# Designing an antibody Fv against an alpha/beta hydrolase: a swap-by-swap walkthrough

The target is an alpha/beta hydrolase from Rhodobacterales, possibly one domain of a longer protein. The binder is an antibody Fv.

Target sequence: MQAGFETLNGKAFFVRRWGDPALPPLLMLHGFPEYGGAWQELAERLCHRFYCIAPDQRGYGQSWAPQDVGDYATSRLVADMADLIPSSGAPVTVLGHDWGAAVAYGLAMFRPNLVSRLIIANGVHPVPFQRALAAGGPQAAASQYNRRPAARRIGGRSNGQ

Starting Fv, heavy and light chains: VH: EVKLEESGGGLVQPGGSMKLSCVASGITFSNNWMSWVRQSPEKGLEWVAEIKNKPQGYATHYAASVKGRFTISRDDSKSSVYLQMNNLRPEDTGIYYCTTPFPYPELKDYWGQGTSLTVSS VL: DIVLTQSPASLAVSLGQRATISCRASESLLKYGFNLLNWFQQRPGQPPKLLIYAADDLASGVPARFSGSGSGTDFSLNIHPMEEDDTAMYFCQQINFSSKTFGGGTKLEIK

This is the structural model for those sequences.
């Protein structure tokens, strides 16, 4: 694992990376109230097939944390990741969990030339879904796992793109 | 810099066929999604079809009004997108624009000037 | 398909005043925290141009006098102050992964 600060849109963000940079890039976006370190277990399982990249998003972990609520609009979070992707090898497979799923979705919708594949996981720990994601073919459609944390359950109707 | 140029429109009888072409320059065409949108006085703007990029399997989507009659395709080596239109109806009359949203790095769309299609007896 | 209803069909606004255009969707356009609604401007004799994406985000090069608001099913485009070059047709568009329906349009003129 390599970790350090990178400048995105003029601000400092902490980014963790696993694997050989020549491997296909996998951008891993954490949810609330997590940080990029939440991906460590999955990244260690995947880093021999993917170049795994896990940023601390704005307001989380060691990354820049603006005080104004308006600086946390989802489009701002998308812009941070849009600045990260070219230096990590575009286009990327993007994996989003919880709030990170919203950012991943925004990248796929509004930055389609940066995203080769969209993977959405909601309300669950990433490890149980890692097998399903790793079994995917050369191109996979966006999917949602509709499980939620034990304290909250939602019906199983949401399939993302 | 960025230019989208449509061609292939004209006059055609109901039941006929026509193929539209659009050539792009000033962008990395192979990375972008491409779409066709048409405009008529009666219906205004109407999205027609889209084709995604190679990493997304060149997936296609169609408006219900044209599904089964129209086929969108692309040739990345020629920076071109096409719309094959079969079994044309008078309600297909309009100006056909090719468009591409959000080519990196800018947050804006690009549209051609359009090519006119008239379906009339 | 999602139906978008724009109102008014036509609007005349004095130079320097505020223009407000509405778009109502038949279903919620809120998905993963995004309102999947765009606004387009079409000046006479020109192709459409994106003004606002995701309900309230300005496209590149669009002046700050344009703004979008709303969530779910009810959306507005505001132009303040109104300028000569804003005489155009304005369209809302929903963007679902499988469809991209436009509203019927609103004609905006200087009064």
């Amino acid at each position: 694992m390599q970790a350090g600060f990178e400048t995105l849109n003029g601000k400092a963000f902490f980014v963790r990376r696993w694997g050989d940079p020549a491997l296909p890039p996998l951008l891993m976006l954490h949810g609330f109230p997590e940080y990029g370190g939440a991906w460590q277990e999955l990244a260690e399982r995947l880093c021999h097939r993917f170049y795994c990249i896990a940023p601390d998003q704005r307001g989380y972990g060691q990354s820049w944390a603006p005080q104004d609520v308006g600086d946390y609009a989802t489009s701002r979070l998308v812009a941070d990741m849009a600045d990260l992707i070219p230096s990590s090898g575009a286009p990327v497979t993007v994996l989003g969990h919880d709030w990170g799923a919203a950012v991943a979705y925004g990248l796929a919708m509004f930055r389609p030339n940066l995203v080769s594949r969209l993977i959405i996981a909601n309300g669950v720990h990433p490890v149980p879904f890692q097998r399903a994601l790793a079994a995917g073919g050369p191109q996979a459609a966006a999917s949602q796992y509709n499980r939620r944390p034990a304290a909250r359950r939602i019906g199983g109707r949401s399939n993302g793109q | 810099e960025v230019k989208l140029e449509e061609s292939g429109g004209g006059l055609v009888q109901p039941g006929g066929s026509m193929k539209l072409s659009c050539v792009a320059s000033g962008i990395t065409f192979s990375n972008n999604w491409m779409s066709w949108v048409r405009q008529s006085p009666e219906k205004g703007l109407e999205w027609v079809a889209e084709i995604k990029n190679k990493p997304q399997g060149y997936a296609t989507h169609y408006a219900a009004s044209v599904k089964g009659r129209f086929t969108i395709s692309r040739d990345d080596s020629k920076s071109s997108v096409y719309l094959q239109m079969n079994n044309l109806r008078p309600e297909d009359t309009g100006i056909y624009y090719c468009t591409t949203p959000f080519p990196y790095p800018e947050l804006k769309d690009y549209w051609g000037q359009g090519t006119s299609l008239t379906v009339s007896s | 398909d999602i139906v978008l209803t724009q109102s008014p069909a036509s609007l005349a606004v004095s130079l320097g005043q505020r223009a407000t255009i509405s778009c109502r969707a038949s279903e919620s356009l809120l998905k993963y925290g995004f309102n999947l609604l765009n606004w387009f401007q079409q000046r006479p004799g020109q192709p459409p141009k994106l003004l606002i994406y995701a309900a309230d985000d300005l496209a590149s090069g669009v002046p700050a006098r344009f703004s979008g608001s709303g969530s779910g099913t009810d959306f507005s485009l505001n132009i303040h102050p109104m300028e000569e070059d804003d005489t155009a047709m304005y369209f809302c568009q929903q963007i679902n992964f499988s469809s991209k329906t436009f509203g019927g349009g609103t004609k905006l003129e200087i009064k």

Residues are numbered straight along each chain as shown, not by an antibody scheme. All the structures are models, and effects on binding were judged in silico from a model's own scoring of the interface; nothing was measured.

## The site on the target

The surface is mostly helical and rather greasy. Target Tyr105, Met109 and Phe110 form its middle, with Arg111, Pro112 and Leu114 close by in sequence and Pro86 and Pro91 contributing from elsewhere. In the starting model, the light chain covered Tyr105 and Phe110, using Lys31, Tyr32, Phe34 and Leu36 of CDR-L1 along with Tyr53, Ala54, Ile95 and Phe97. The heavy chain placed Trp33 on Pro112, Pro55 on Pro91, Phe102 on Phe110, Tyr104 on Pro86 and Leu114, and Leu107 on Arg111.

Each candidate below was built on the current lead, meaning the best design up to that point.

## The CDR-H2 edge and the tip of CDR-L1

The first candidate carried G57T in heavy-chain CDR-H2. This swap is expected to leave affinity about unchanged, so the starting design stayed the current lead. Gly57 had no lasting contact with the target, and neither did Thr57. Its neighbor, heavy-chain Gln56, did gain a side-chain hydrogen bond to the backbone of target Ser116, but that brought no predicted benefit. Position 57 probably sits too far out to matter much.

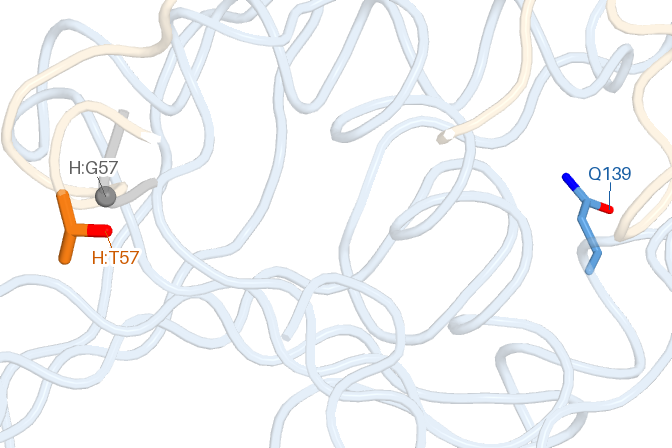
Close-up of heavy-chain G57T with target Gln139; the old side chain is gray, the new one orange and the target blue. Throughout, dashed lines are the polar contacts of just the one model drawn; only those that persist from model to model count as bonds in the text.

Next came K31S in light-chain CDR-L1, which is expected to reduce affinity; the lead did not change. Lys31 had lain against target Tyr105. Ser31 still touched that ring and added a hydrogen bond to it, yet the pose shifted. A likely reason is size: serine is much shorter than lysine and covers less of the tyrosine, and the new hydrogen bond did not make up for it.

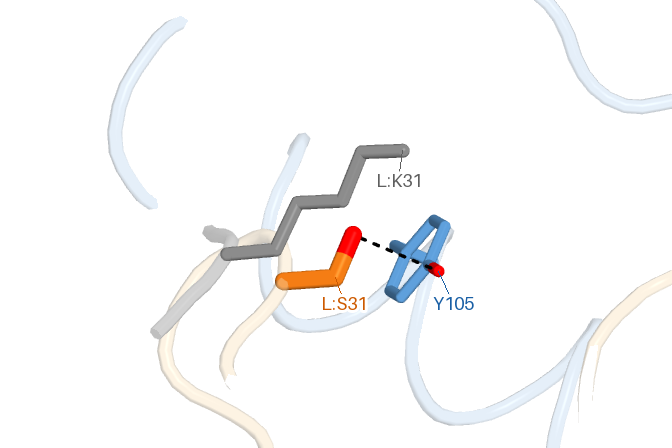
Close-up of light-chain K31S with target Tyr105.

## Around target Pro112: CDR-H1 and CDR-H3

Another candidate joined W33S in CDR-H1 to P101A in CDR-H3, both on the heavy chain. Together, W33S/P101A is expected to enhance affinity, and both swaps were carried forward in a new lead. Trp33 had covered target Pro112, while Ser33 made no lasting contact. Residue 101 had none before or after. The pose shifted, and heavy-chain Phe102 now reached Pro112 as well as Phe110. Perhaps losing the bulky tryptophan made room for Phe102, but the two swaps were never tested apart.

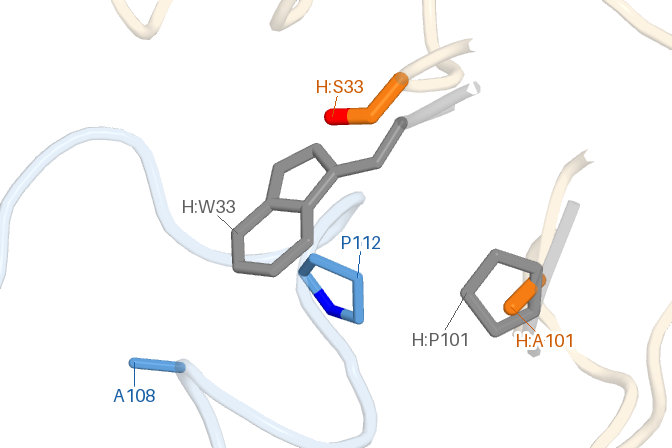
Close-up of heavy-chain W33S/P101A with target Ala108 and Pro112.

F102V then altered that same phenylalanine, alone. It is expected to reduce affinity sharply, so the lead stood. Phe102 had been resting on target Phe110 and Pro112; Val102 only grazed Asn113. In the shifted pose, heavy-chain Asn32, Ser33 and Gln56 picked up contacts with Asn113 or Ser116, but Tyr104 came off Leu114, the backbone of Pro105 lost its hydrogen bond to Arg111, and light-chain Phe34 left Tyr105. Valine is smaller and has no aromatic ring, which probably leaves it unable to fill the space between Phe110 and Pro112.

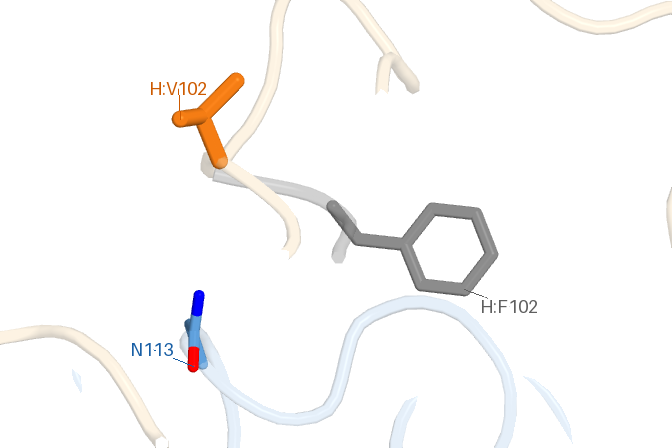
Close-up of heavy-chain F102V with target Asn113, the old binder laid onto the new pose.

## The flanks and the light-chain aromatics

The following candidate paired P55F in heavy-chain CDR-H2 with Y53W, a framework position on the light chain. P55F/Y53W is expected to reduce affinity greatly, and neither swap was kept. Pro55 had sat against target Pro91 and Tyr53 against Phe110. With both replaced, the model could not settle on a reliable pose, so there are no new contacts to interpret. Both new side chains are larger than the old, which may have been hard to fit, but the pair doesn't show which one did the harm.

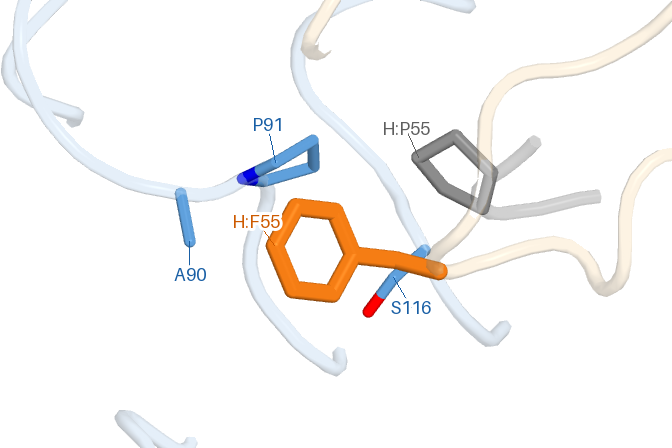
Close-up of heavy-chain P55F with target Ala90, Pro91 and Ser116.

With Y32V in light-chain CDR-L1, a single swap, affinity is expected to be reduced, and the lead held. Tyr32 had bridged target Tyr105 and Ile120. Val32 kept Tyr105 and touched Ala102, but lost Ile120. The pose moved too, and the hydrogen bond from the backbone of heavy-chain Pro105 to Arg111 disappeared. The smaller, non-aromatic valine probably can't span the same stretch of surface.

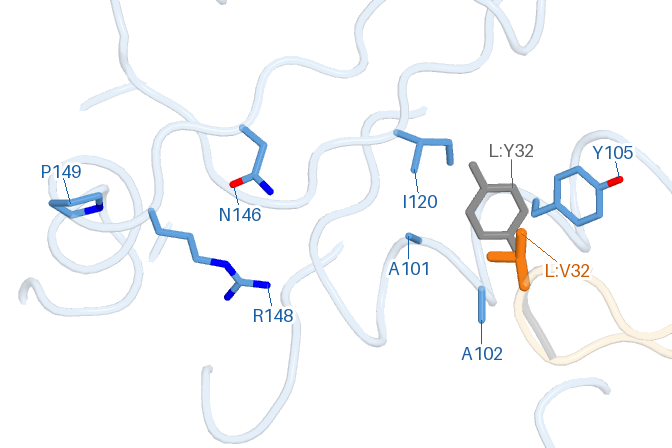
Close-up of light-chain Y32V with target Ala101, Ala102, Tyr105, Ile120, Asn146, Arg148 and Pro149.

N32D in heavy-chain CDR-H1 and K31F in light-chain CDR-L1 arrived together. N32D/K31F is expected to reduce affinity severely, and the lead was untouched. Asn32 had been hydrogen-bonded to target Asn113, and Lys31 had covered Tyr105. No dependable pose emerged for the pair. One swap introduces a negative charge and the other removes a positive one, but the model offers no contacts that would tell us whether either change was the cause.

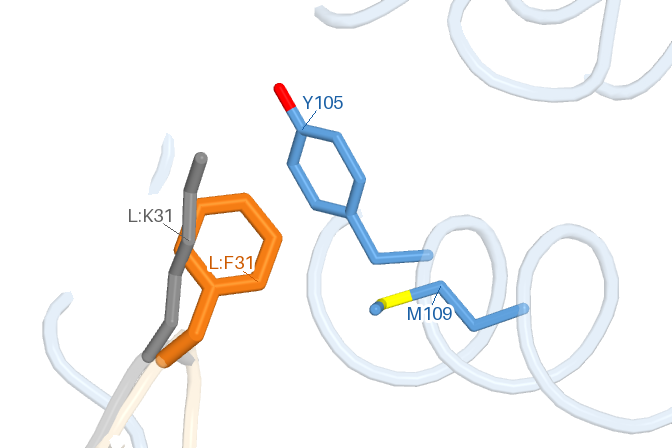
Close-up of light-chain K31F with target Tyr105 and Met109.

## Along CDR-H3 and back to CDR-H2

P103E and L107P, both in heavy-chain CDR-H3, made up the next candidate. A large reduction in affinity is expected from P103E/L107P, so the lead remained. Pro103 had only skimmed target Asn113, whereas Leu107 had a real contact with Arg111. Again the prediction gave no trustworthy placement. Leu107 had more to lose, but with no pose to read and no single-swap version, the blame can't be assigned.

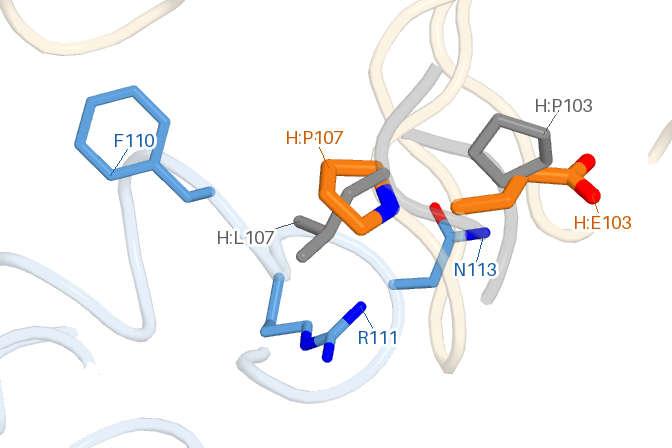
Close-up of heavy-chain P103E/L107P with target Phe110, Arg111 and Asn113, the variant laid onto the earlier design's pose.

Q56R changed one residue of heavy-chain CDR-H2. It is expected to enhance affinity, and Arg56 was carried forward in a new lead. Gln56 had made a side-chain hydrogen bond to the backbone of target Val115. Arg56 kept that bond, added one to the backbone of Ala108, and lay against Pro112 and Ser116. Arginine's longer side chain, with more hydrogen-bonding groups, plausibly explains the wider reach.

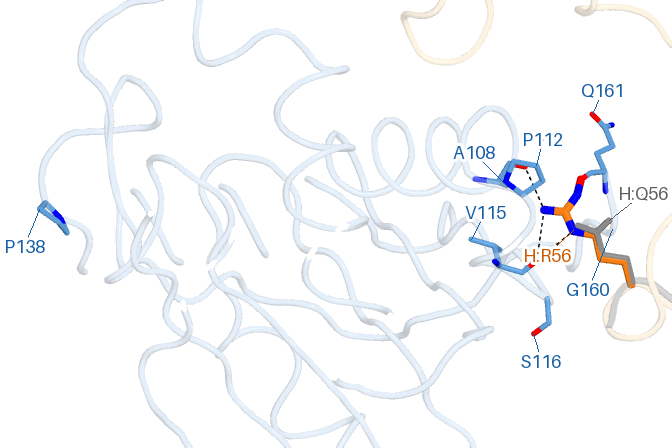
Close-up of heavy-chain Q56R with target Ala108, Pro112, Val115, Ser116, Pro138, Gly160 and Gln161.

N31S/F102L combined a CDR-H1 swap with one in CDR-H3, both on the heavy chain. It is expected to reduce affinity drastically, leaving the lead as it was. Position 31 looked the same either way, with a faint touch on target Asn113. At 102, though, a solid phenylalanine contact with Phe110 and Pro112 became a loose leucine one. Light-chain Tyr32, Phe34 and Leu36 gained contacts with Ala102, Val78 and Met109, but Phe34 left Tyr105, and heavy-chain Tyr104 and Pro105 lost hydrogen bonds to the Ala82 backbone and to Arg111. The missing aromatic ring is the likelier problem, given what F102V did alone, though this pair doesn't prove it.

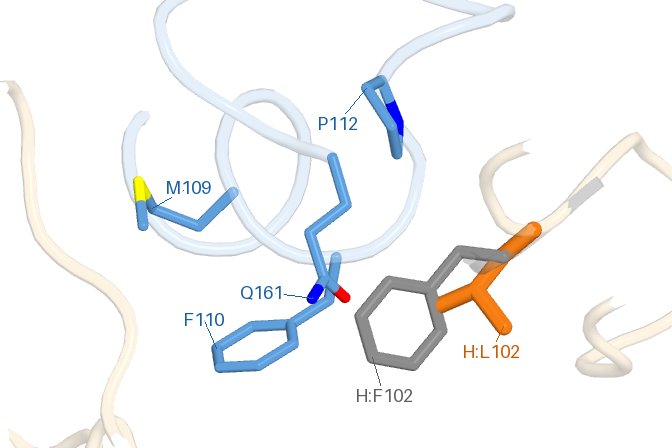
Close-up of heavy-chain F102L with target Met109, Phe110, Pro112 and Gln161.

In N31L/E106T, one heavy-chain swap again fell in CDR-H1 and the other in CDR-H3. Affinity is expected to be reduced, and the lead stayed. Leu31 actually did more than Asn31, resting on target Asn113 and hydrogen-bonding to it through its own backbone. Thr106, however, lost Glu106's light touch on Arg111, and the Tyr104 and Pro105 hydrogen bonds vanished once more. Trading an acidic residue for a neutral one near an arginine may have contributed, but the swaps were not separated.

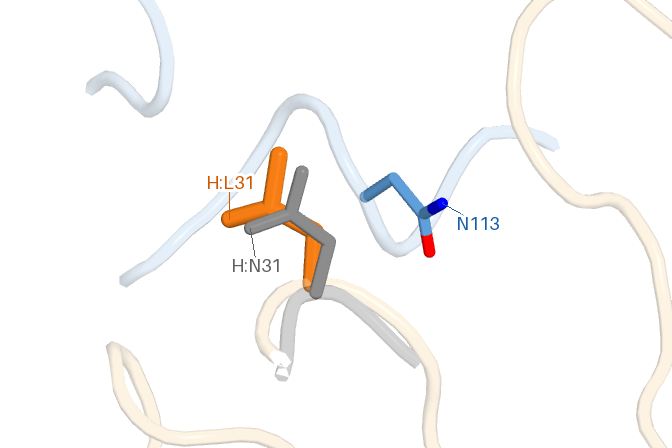
Close-up of heavy-chain N31L with target Asn113.

## Across both chains

A101V in heavy-chain CDR-H3 was combined with D57Y in light-chain CDR-L2. A101V/D57Y is expected to reduce affinity, so neither was adopted. Val101 lost the slight touch that Ala101 had on target Pro112. Tyr57 gained a fuller contact with Ser75 than Asp57 had, while light-chain Ile95 came away from Phe110. These small exchanges don't clearly explain the drop.

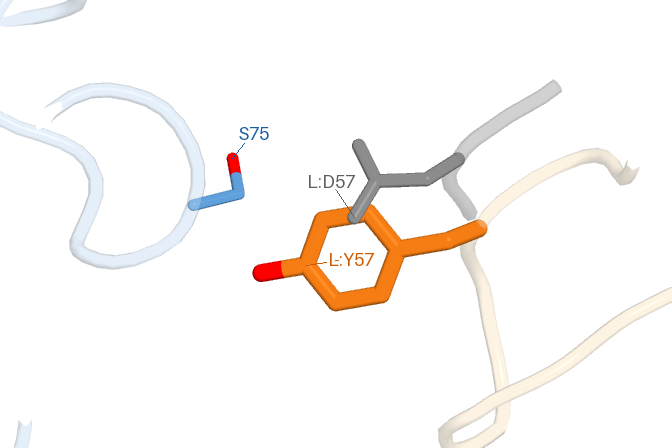
Close-up of light-chain D57Y with target Ser75.

R56Q, in heavy-chain CDR-H2, came with K31F in light-chain CDR-L1. R56Q/K31F is expected to reduce affinity very strongly, and the lead kept Arg56 and Lys31. Gln56 no longer bonded to the Ala108 backbone, although it did bond to those of Pro112 and Val115. Phe31 still covered target Tyr105. The pose shifted: light-chain Tyr32 traded Ile120 for Ala101 and Ala102, Phe34 traded Tyr105 for Met109, and the Tyr104 hydrogen bond went. Undoing the earlier arginine swap probably accounts for part of the loss; how much K31F added is unknown.

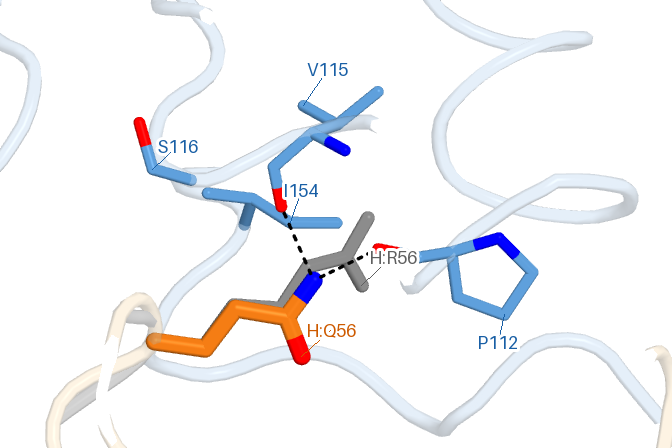
Close-up of heavy-chain R56Q with target Pro112, Val115, Ser116 and Ile154, the old binder laid onto the new pose.

For N32T in heavy-chain CDR-H1 with A54Y in light-chain CDR-L2, the expected effect is again a severe reduction in affinity, and the lead was unchanged. Asn32 had held target Asn113 by a hydrogen bond, and the small Ala54 had sat against Phe110. N32T/A54Y produced no pose worth trusting. Tyrosine is far bulkier than alanine and may not fit there, but the threonine could equally be at fault.

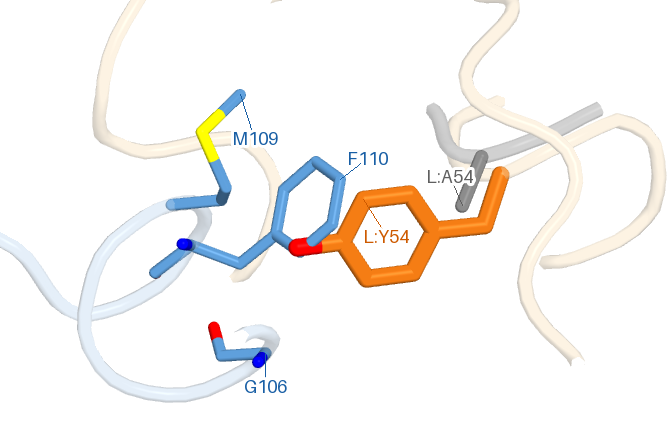
Close-up of light-chain A54Y with target Gly106, Met109 and Phe110, the variant laid onto the earlier design's pose.

L107I, a lone swap in heavy-chain CDR-H3, is expected to reduce affinity, and Leu107 stayed. Ile107 rested on target Arg111 just as leucine had, and light-chain Leu36 even gained Met109. What disappeared were the hydrogen bonds of Tyr104 to the Ala82 backbone and of the Pro105 backbone to Arg111. Leucine and isoleucine match in size and greasiness, so the effect is probably indirect, through those neighbors.

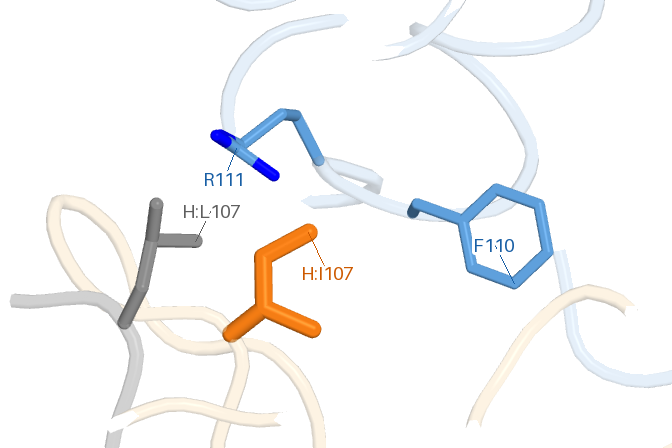
Close-up of heavy-chain L107I with target Phe110 and Arg111.

## The CDR-L1 center

F34W/L36S altered two light-chain CDR-L1 positions. The pair is expected to enhance affinity, and both swaps entered the lead. Phe34 had already touched target Thr74, Ala102, Tyr105, Gly106 and Phe110. Trp34 covered most of that ground, added Ser75 and Val78, and made a side-chain hydrogen bond to the Ala102 backbone. Ser36 kept only light touches where Leu36 had rested on Tyr105 and Phe110, while light-chain Phe97 gained contacts with Tyr105, Ala108 and Met109. Tryptophan's larger ring and polar NH probably help, but the share due to L36S is unknown.

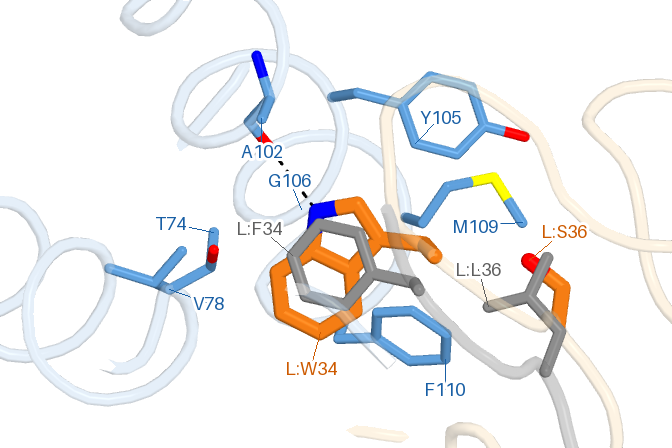
Close-up of light-chain F34W/L36S with target Thr74, Val78, Ala102, Tyr105, Gly106, Met109 and Phe110.

## The overall best and what this target wants

That candidate finished as the overall best. It carries heavy-chain W33S, Q56R and P101A with light-chain F34W and L36S, and is expected to enhance affinity greatly over the start.

Final Fv, heavy and light chains: VH: EVKLEESGGGLVQPGGSMKLSCVASGITFSNNSMSWVRQSPEKGLEWVAEIKNKPRGYATHYAASVKGRFTISRDDSKSSVYLQMNNLRPEDTGIYYCTTAFPYPELKDYWGQGTSLTVSS VL: DIVLTQSPASLAVSLGQRATISCRASESLLKYGWNSLNWFQQRPGQPPKLLIYAADDLASGVPARFSGSGSGTDFSLNIHPMEEDDTAMYFCQQINFSSKTFGGGTKLEIK

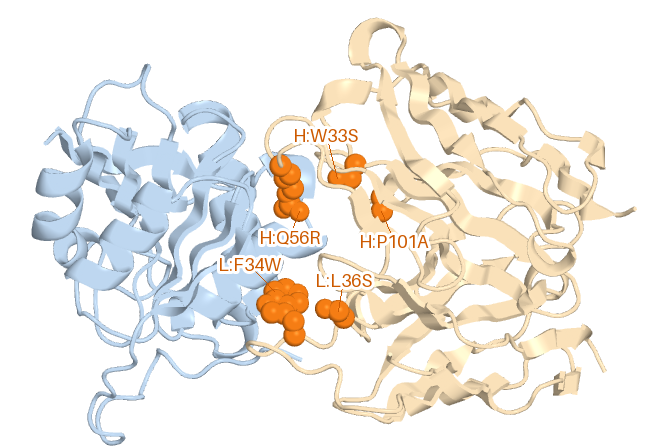
The whole final complex, with the target pale blue, the binder pale orange and the side chains that differ from the start as orange spheres.

The predictions favor aromatic side chains over the greasy middle of the site. Heavy-chain 102 wants phenylalanine against target Phe110 and Pro112: valine alone did badly, and leucine did too, though in a pair. Light-chain 32 favors tyrosine over valine, and light-chain 34 looks best as tryptophan, at least beside Ser36.

At heavy-chain 56, a long, positively charged arginine suits the backbone around Ala108 and Val115. Light-chain 31 favors lysine on Tyr105; serine lost alone, and phenylalanine only ever appeared in losing pairs. Leucine is preferred at heavy-chain 107, even over isoleucine. Heavy-chain Tyr104 was never varied, but its hydrogen bond to Ala82 was missing from several weaker candidates, so it seems worth protecting.

Small residues at heavy-chain 33 and 101 worked as a pair. Heavy-chain Asn32 is best kept, with the caution that both replacements came with a second swap. The same doubt covers added bulk at heavy-chain 55 and light-chain 53 and 54. Heavy-chain 57 appears free to vary. Above all, a new contact is not a gain in itself: several candidates added one at the swapped position and were still predicted to bind less well, often as contacts elsewhere fell away.